Antibody Fv variants against YrdA

The target is protein YrdA from Spirochaetales: MIAGYNGTQPTIGRHCYVAPTADIIGDAKLGDGVGIWFHATLRADVNSITIGEQTNIQDNCVLHVTKAQALAVGKRCTIGHGAILHACTIEDDCLIGMGSIVLDGSHIGTQCLVGAGSVVPPNKTYPPHSLIIGSPARAIRQLTEEELLHMKQNTLEYWHFGVDLCEGRQTIG

The starting Fv, with heavy (HC) and light (LC) chains each numbered sequentially: VH: QVQLQESGPGLVKPSETLSLTCTVSGFSVWIAMWHWVRQAPGKGLEWLGVINGFVLDFYNTPFTSRLTISVDTSKNQFSLKLSSVTAADTAVYYCARKRRRVLDHWGQGTLVTVSS VL: EIVLTQSPDFQSVTPKEKVTITCRASQSVGNRLHWYQQKPDQSPKLLIKHASTLESGIPSRFSGSGSGTDFTLTINSLEAEDAATYYCQQSKNFLATFGQGTKLEIK

Here is the predicted structure of the unmutated complex.
Amino acid sequence: MIAGYNGTQPTIGRHCYVAPTADIIGDAKLGDGVGIWFHATLRADVNSITIGEQTNIQDNCVLHVTKAQALAVGKRCTIGHGAILHACTIEDDCLIGMGSIVLDGSHIGTQCLVGAGSVVPPNKTYPPHSLIIGSPARAIRQLTEEELLHMKQNTLEYWHFGVDLCEGRQTIG
Amino acid sequence: QVQLQESGPGLVKPSETLSLTCTVSGFSVWIAMWHWVRQAPGKGLEWLGVINGFVLDFYNTPFTSRLTISVDTSKNQFSLKLSSVTAADTAVYYCARKRRRVLDHWGQGTLVTVSS
Amino acid sequence: EIVLTQSPDFQSVTPKEKVTITCRASQSVGNRLHWYQQKPDQSPKLLIKHASTLESGIPSRFSGSGSGTDFTLTINSLEAEDAATYYCQQSKNFLATFGQGTKLEIK
Repeated sequence: MIAGYNGTQPTIGRHCYVAPTADIIGDAKLGDGVGIWFHATLRADVNSITIGEQTNIQDNCVLHVTKAQALAVGKRCTIGHGAILHACTIEDDCLIGMGSIVLDGSHIGTQCLVGAGSVVPPNKTYPPHSLIIGSPARAIRQLTEEELLHMKQNTLEYWHFGVDLCEGRQTIG
Repeated sequence: QVQLQESGPGLVKPSETLSLTCTVSGFSVWIAMWHWVRQAPGKGLEWLGVINGFVLDFYNTPFTSRLTISVDTSKNQFSLKLSSVTAADTAVYYCARKRRRVLDHWGQGTLVTVSS
Repeated sequence: EIVLTQSPDFQSVTPKEKVTITCRASQSVGNRLHWYQQKPDQSPKLLIKHASTLESGIPSRFSGSGSGTDFTLTINSLEAEDAATYYCQQSKNFLATFGQGTKLEIK
């Protein structure tokens, strides 16, 4: 369901894939080439959600805000299956591992990897190029160039899957 | 109905920049991956690089310092620039579309000769 | 880096014979291996995708098999028009690596 809230409608960029089972509510701004996968919920009711170009929000993700703090996800990010993002900032080119929780006011710098199942506590800032793991999550080292390249490849792969599904829908008469 | 057509100079002097454009008709450059592949005379296929409509690109390792691929979504075109060319860069250059993990449509190819 | 090695490099073949071409990957590519045919002075043409699926319009005498690292292209009853160079290509990553090619010529 794509619906307004309190007079504000979602804005969806060009060439996005939005799964039929996704819910996008209120002041949600999706850049071009964004993918929103099955059963993802973006509820921008009391503040805004911004998703940068080519970012994929995978199956069963929950994205929400507070009155005080918006949610911002940068460009070319992968938000892994079942992740929960709450009123946080994720800069460009990050991979947020499946099942992780990223809490209010936290700030994930560019080109970071949050390990699957991690819990990023409130109001923590993580420098660029960090491998972030644990509950509570800590930056345990910098990512290698090979790891960064694999993250870029994963983003391109998910973008490719999304446009393939979008094209299939365009051919259904 | 999808067609890809390479265009550009067929002769380039050594040390100059080789520049080619692929014009796409019957399909949007926004919704596929776009590849350049070359073939030196009597040799095999050599992959050069890929780009999507949002300028997310990858290059074959030997070319990372000399090769730039670009896309012009308003003209439905993508392009190749290869700097500092030598006789070893003489080849037929193909543009190709990638969908569902395969290169399913290819241009006719254009021969570029690097000679003084 | 994934390297694809084809065998043989060249084969002189008689019409109506069965021809087998192999492709070996330096690491597993699952089923993400594809076969292309290139006739003289033409662009490459997709024959087989995902190891074993025939592309639309390709004659049933062509077949593909294999998974992981070892793949085979088979032409069950060679025709004169099948004289061409054949390439395998992997799509496990976005580097689009090609094998070195296998040239078939009619005896």

All structures and binding effects described here are computed rather than measured.

When HC phenylalanine 27 is mutated to histidine, binding should stay about the same. Either ring only grazes target Glu167, so this CDR-H1 position seems to contribute little. HC Arg101 gains a backbone hydrogen bond to target His160, without evident benefit. The starting design remains the template, the best design so far and the base for further mutations.

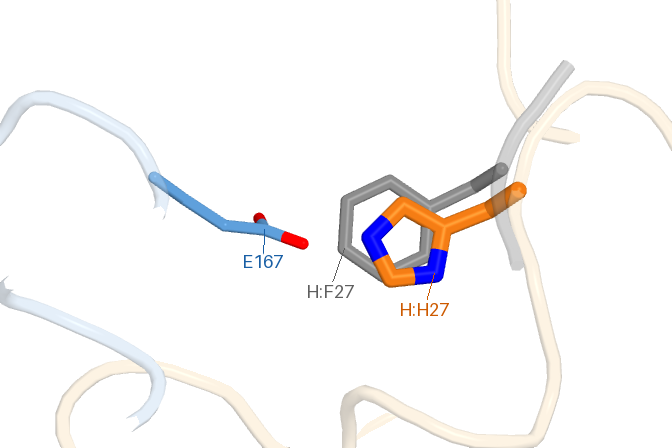
HC phenylalanine 27 to histidine beside target Glu167, with the old side chain gray, the new one orange and the target blue. These views use one predicted model apiece and draw its polar contacts as dashes; some don't hold up in repeat predictions, and the text doesn't count them.

The predicted binding verdict on HC arginine 99 to tyrosine is much worse. In the template, this CDR-H3 arginine forms a salt bridge with target Glu167, which a neutral ring cannot reproduce. Losing the charge is a plausible cause, though the variant cannot be placed reliably on the target. Arginine stays.

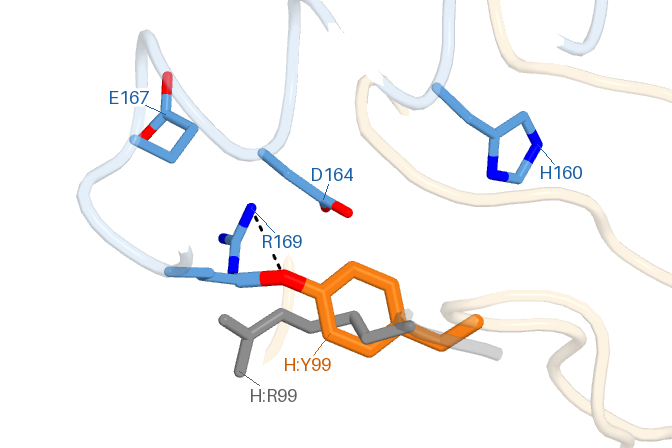
HC arginine 99 to tyrosine, with target His160, Asp164, Glu167 and Arg169.

If HC isoleucine 31 is changed to proline, the target is expected to find the Fv a far looser partner. Isoleucine rests against target His15, while the proline variant has no dependable binding geometry. Proline restricts the backbone and removes an amide hydrogen, so it may distort CDR-H1. The template is unchanged.

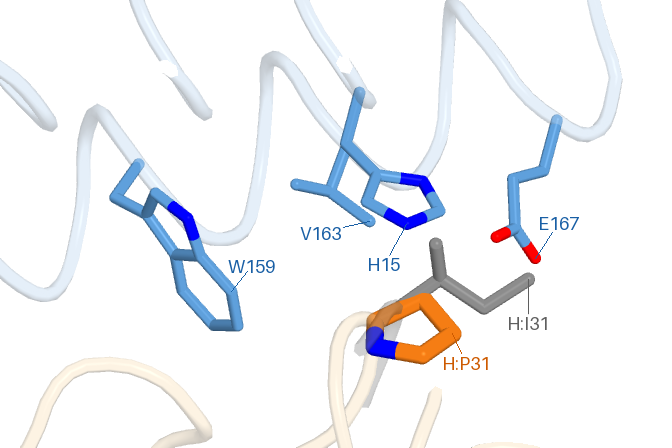
HC isoleucine 31 to proline, with target His15, Trp159, Val163 and Glu167.

When HC asparagine 52 to methionine and HC arginine 99 to histidine are applied together, predicted binding weakens sharply. HC Asn52, in CDR-H2, hydrogen bonds to target Gln54 and lies against the target helix at Leu156 and Trp159. Methionine lacks that amide, and a mostly neutral histidine is a poor substitute in the salt bridge to target Glu167. The modelled complex is uncertain and the two effects cannot be separated. Neither mutation is kept.

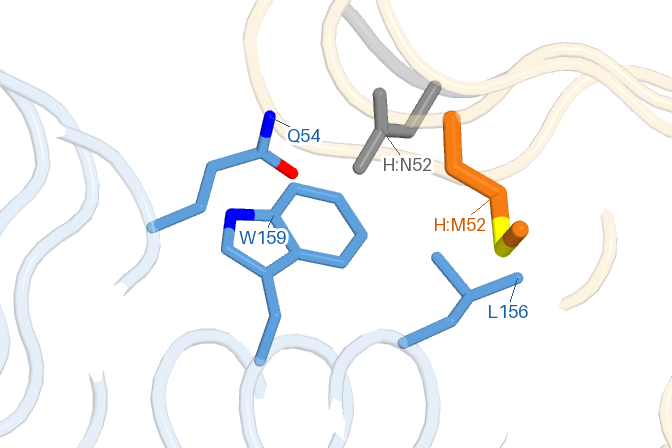
HC asparagine 52 to methionine, overlaid on the template's pose, with target Gln54, Leu156 and Trp159.

For HC asparagine 52 to aspartate, the computed verdict is much weaker binding. Aspartate keeps the shape but loses the side chain's hydrogen bond donor and adds a charge. No trustworthy structure results, but the site between target Gln54, Leu156 and Trp159 may need a small, neutral, polar group. Asparagine stays.

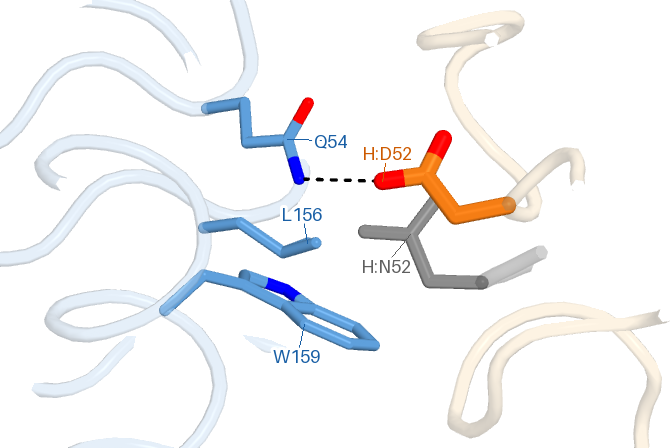
HC asparagine 52 to aspartate, with target Gln54, Leu156 and Trp159.

If HC methionine 33 to tyrosine is engineered in, the Fv should be a much looser partner. The flexible methionine fits against Leu156 and His160 on the target helix. A broad, rigid ring may not fit that space, although the variant's placement is too uncertain to confirm a clash. Methionine is retained.

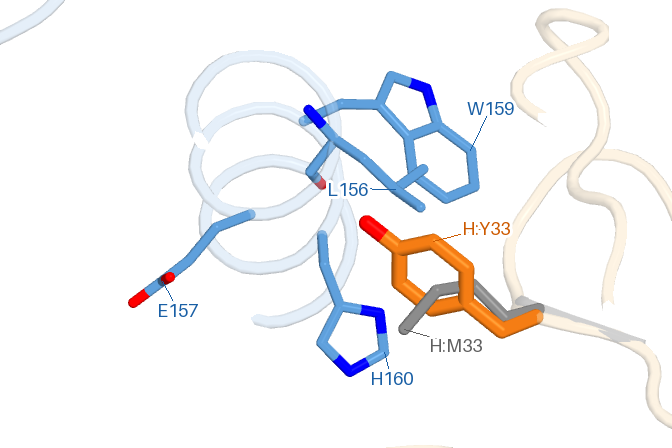
HC methionine 33 to tyrosine, overlaid on the template's pose, with target Leu156, Trp159 and His160.

When HC phenylalanine 54 is mutated to valine, the hold on the target should weaken greatly. This CDR-H2 ring touches target loop residues Asp32, Gly33 and Gln54 as well as helical Trp159, and the residue makes a backbone hydrogen bond to Gln54. The variant finds no convincing fit, perhaps because valine is short and branches next to the backbone. It is set aside.

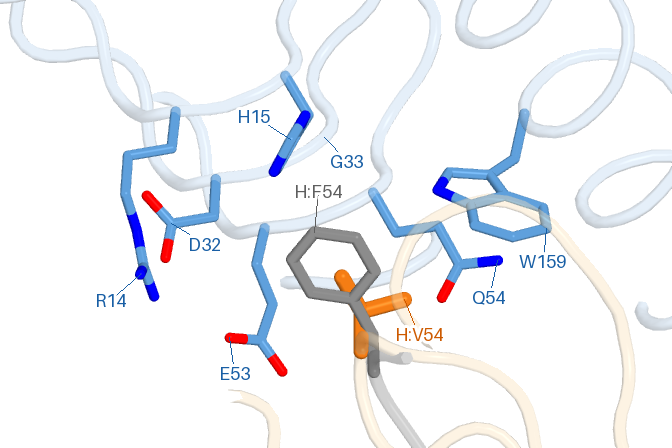
HC phenylalanine 54 to valine, with target Asp32, Gly33, Gln54 and Trp159.

The predicted verdict on HC phenylalanine 54 to threonine with HC arginine 100 to serine is far poorer binding. Threonine shares valine's short, branched shape, and serine might unsettle CDR-H3 where HC Arg100 makes a backbone hydrogen bond to target His160. The new contacts are unresolved, and either mutation could be responsible. Both are dropped.

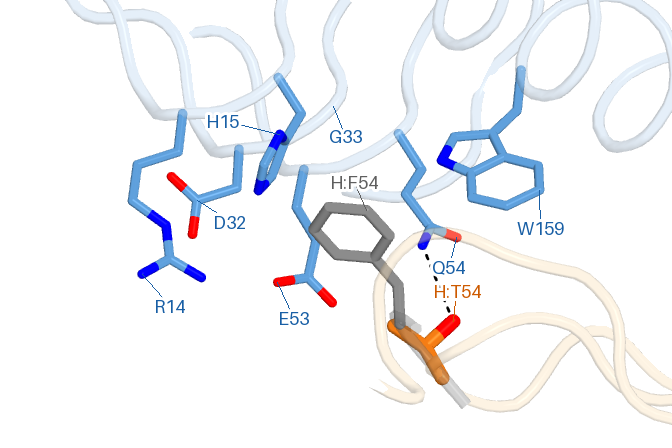
HC phenylalanine 54 to threonine, with target Asp32, Gly33, Gln54 and Trp159.

If HC phenylalanine 54 is changed to tyrosine, the target should find the Fv a tighter partner. The ring loses target Gly33 but keeps Asp32, Gln54 and Trp159, and the backbone bond persists. Its hydroxyl adds a hydrogen bond to target His15, which plausibly helps an aromatic ring suit this polar site. HC Arg101 also gains a backbone hydrogen bond to target His160. This variant becomes the template.

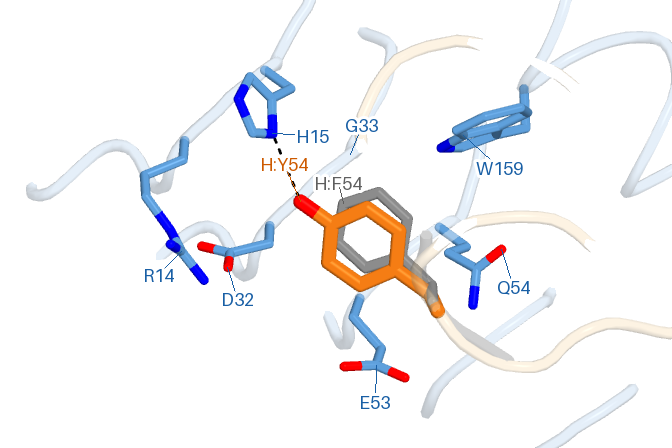
HC phenylalanine 54 to tyrosine, with target His15, Asp32, Gln54 and Trp159.

When HC aspartate 57 to histidine is combined with HC arginine 99 to asparagine, binding is predicted to fall steeply. HC Asp57 holds target Lys152 through a salt bridge and a backbone hydrogen bond, and HC Arg99 pairs with target Asp164 in this template. The variant has no reliable orientation, possibly because both charge pairs are removed at once. The template stands.

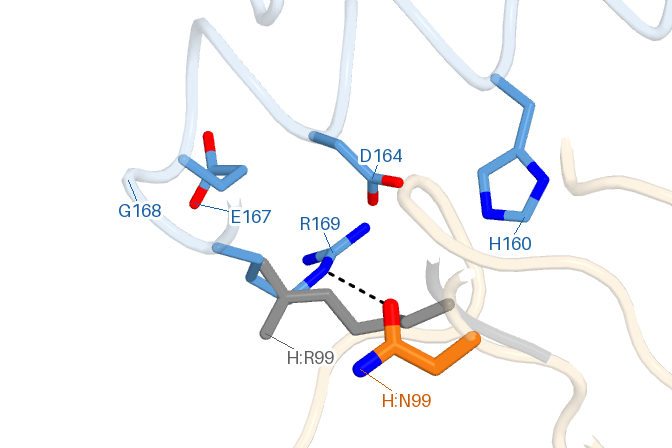
HC arginine 99 to asparagine, with target His160, Asp164, Glu167 and Arg169.

For HC tyrosine 54 to glutamate with HC arginine 100 to tyrosine, the modelled verdict is much worse binding. Glutamate would bring negative charge near target Asp32, while the new tyrosine may disturb the backbone hydrogen bonds from HC Arg100 to target His160 and Asp164. Both ideas rest on the template's contacts, since no credible complex emerges. Neither mutation carries forward.

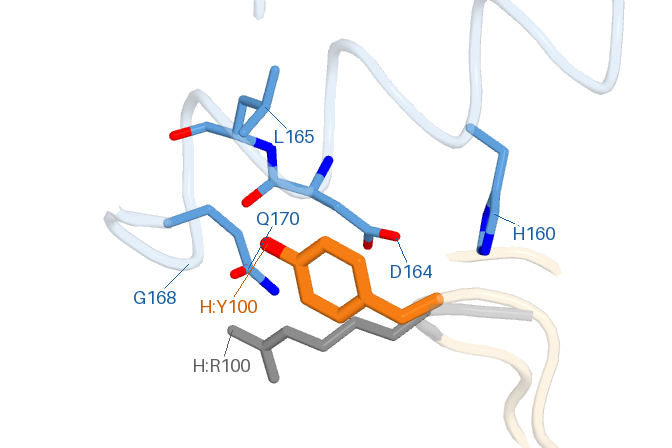
HC arginine 100 to tyrosine, overlaid on the template's pose, with target His160, Asp164 and Leu165.

If HC tyrosine 54 to glutamate and HC phenylalanine 58 to isoleucine are introduced, the Fv should be a looser partner. Glutamate stays against target Asp32 and Gln54 but loses the His15 hydrogen bond and the Trp159 contact. Isoleucine keeps target Lys152 and Gln153 while giving up Leu149 and Leu156. New contacts form elsewhere with target Arg76 and Arg169, but CDR-H3 loses backbone bonds from HC Arg100 to target Asp164 and HC Arg101 to target His160. Repulsion between neighboring acids may contribute, though neither mutation is isolated. The pair is dropped.

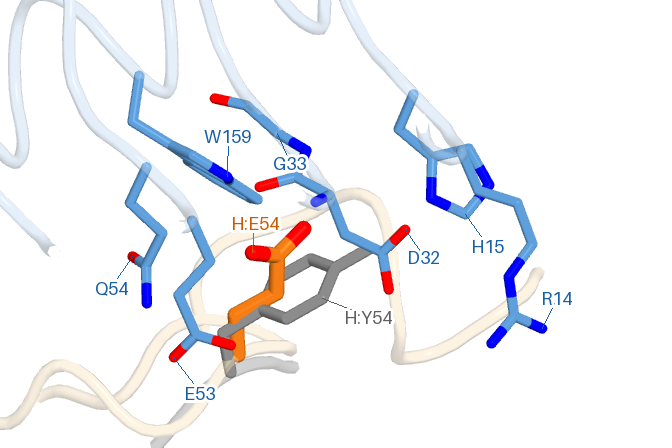
HC tyrosine 54 to glutamate, with target His15, Asp32, Gln54 and Trp159.

When HC lysine 98 to phenylalanine and LC phenylalanine 94 to methionine are applied, binding is expected to strengthen. The lysine scarcely reaches target His160, whereas the new ring packs against it. In CDR-L3, methionine trades target Gln153 and Leu156 for Glu157 and His160. HC Leu56 also gains contact with target Gln54, and HC Arg101 packs against target Glu157. Closer enclosure of His160 may explain the gain, with each mutation's share unknown. Both enter the template.

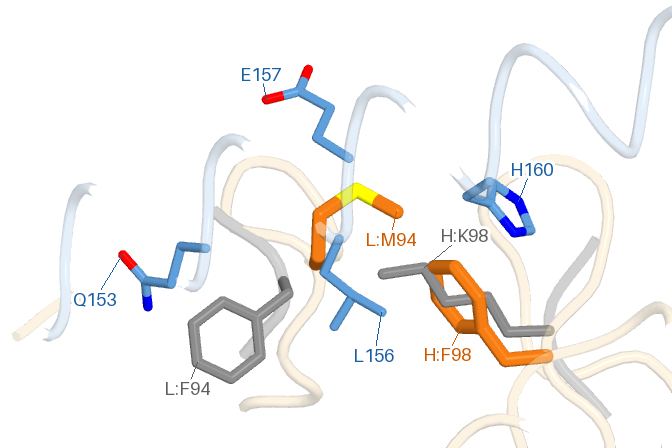
LC phenylalanine 94 to methionine and HC lysine 98 to phenylalanine, with target Gln153, Leu156, Glu157 and His160.

The computed verdict on HC tyrosine 54 to glutamate with LC asparagine 93 to serine is weaker binding. Glutamate gains a hydrogen bond to the backbone of target Gly33 but again loses His15 and Trp159. HC Arg101 loses its packing and salt bridge with target Glu157. LC residue 93 only brushes the target in either form, so glutamate is the likelier cause, though it is not tested alone. The template is unchanged.

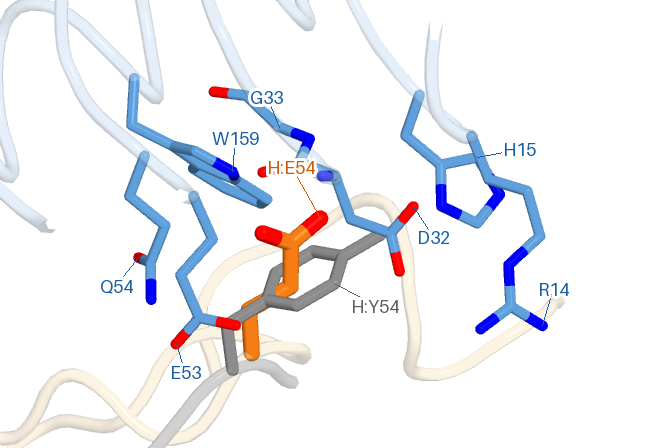
HC tyrosine 54 to glutamate, with target His15, Asp32, Gly33 and Gln54.

If HC phenylalanine 58 is mutated to isoleucine alone, the target should find the Fv a tighter partner. Phenylalanine here touches target Leu149 and Gln153, while isoleucine sits against Lys152 and Gln153, and nearby HC Leu56 reaches target Arg76. The smaller side chain may let CDR-H2 settle more snugly. This also points to glutamate as the liability in the earlier pairing with isoleucine, although the template has since changed. Isoleucine is carried forward.

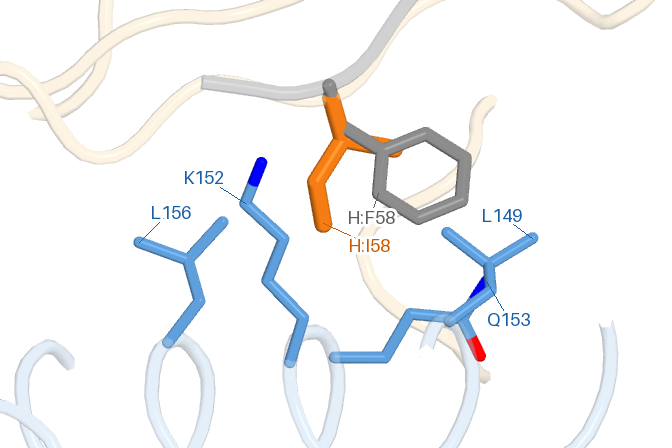
HC phenylalanine 58 to isoleucine, with target Leu149, Lys152, Gln153 and Leu156.

When HC tyrosine 54 is changed to leucine, predicted binding holds roughly steady. Leucine keeps the contacts with target Asp32 and Gln54, including the backbone bond, but loses His15 and Trp159, so those appear dispensable at this position here. HC Ile58 gains target Leu149, which may compensate. Leucine is longer than valine and branches farther out, possibly explaining why it is tolerated. The template keeps tyrosine.

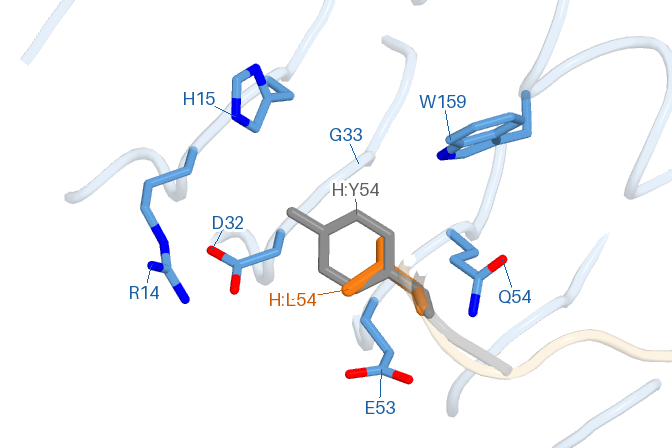
HC tyrosine 54 to leucine, with target His15, Asp32, Gln54 and Trp159.

For HC tryptophan 30 to glutamate with HC tyrosine 54 to leucine, the predicted verdict is improved binding. Tryptophan simply leans on target His15. Glutamate keeps that contact, hydrogen bonds to the histidine and forms a salt bridge with target Arg14. Leucine behaves as before, and HC Ile58 again reaches target Leu149. Because leucine alone is about neutral on this template, the gain probably comes from glutamate complementing this basic loop. Both mutations are kept.

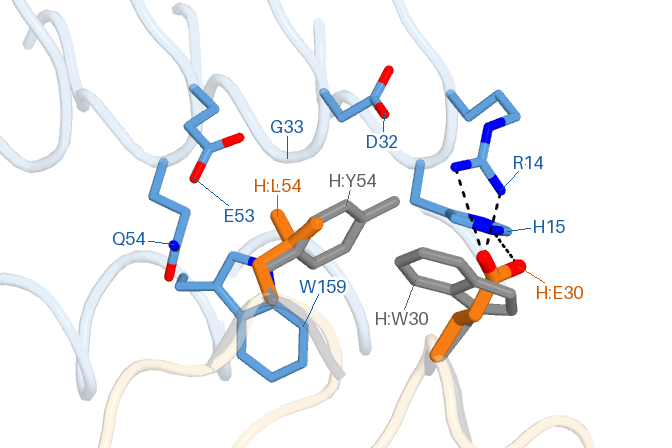
HC tyrosine 54 to leucine and HC tryptophan 30 to glutamate, with target Arg14, His15, Asp32 and Gln54.

This variant is the best overall, with a confidently modelled interface and far better predicted binding than the start. It carries the new residues HC Glu30, Leu54, Ile58 and Phe98, and LC Met94: VH: QVQLQESGPGLVKPSETLSLTCTVSGFSVEIAMWHWVRQAPGKGLEWLGVINGLVLDIYNTPFTSRLTISVDTSKNQFSLKLSSVTAADTAVYYCARFRRRVLDHWGQGTLVTVSS VL: EIVLTQSPDFQSVTPKEKVTITCRASQSVGNRLHWYQQKPDQSPKLLIKHASTLESGIPSRFSGSGSGTDFTLTINSLEAEDAATYYCQQSKNMLATFGQGTKLEIK

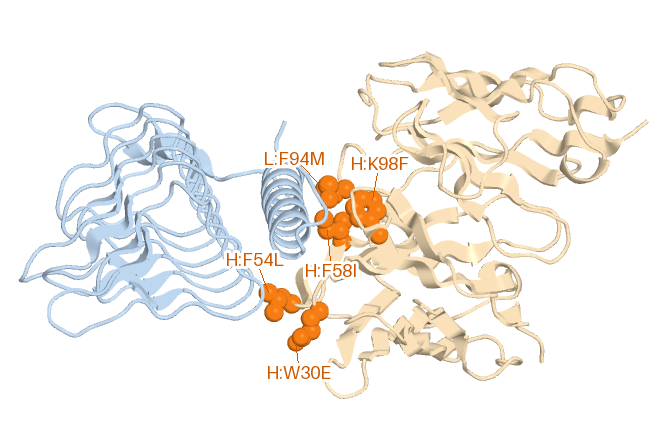
The whole final complex, with the target pale blue, the Fv pale orange and side chains that differ from the start as orange spheres.

The predictions favor a binder that covers the target's helical surface from Leu149 to Glu167 with hydrophobic side chains. HC Leu56 and Ile58 lie around target Lys152, HC Met33, HC Phe98 and LC Met94 surround target His160, and HC Ile31 spans target His15, Val163 and Glu167. Matching charges accompany this packing: acids at HC 30 and 57 for target Arg14 and Lys152, and HC Arg101 for target Glu157. Target Gln54 is best served by a neutral amide at HC 52 and leucine or tyrosine at HC 54.

The predictions disfavor proline at HC 31, tyrosine at HC 33, aspartate at HC 52 and valine at HC 54. Paired mutations also caution against threonine or glutamate at HC 54 and against replacing HC Arg100. HC Arg99 is worth keeping too: its salt bridge is absent from the final model, yet every variant that replaces it is predicted to bind far worse.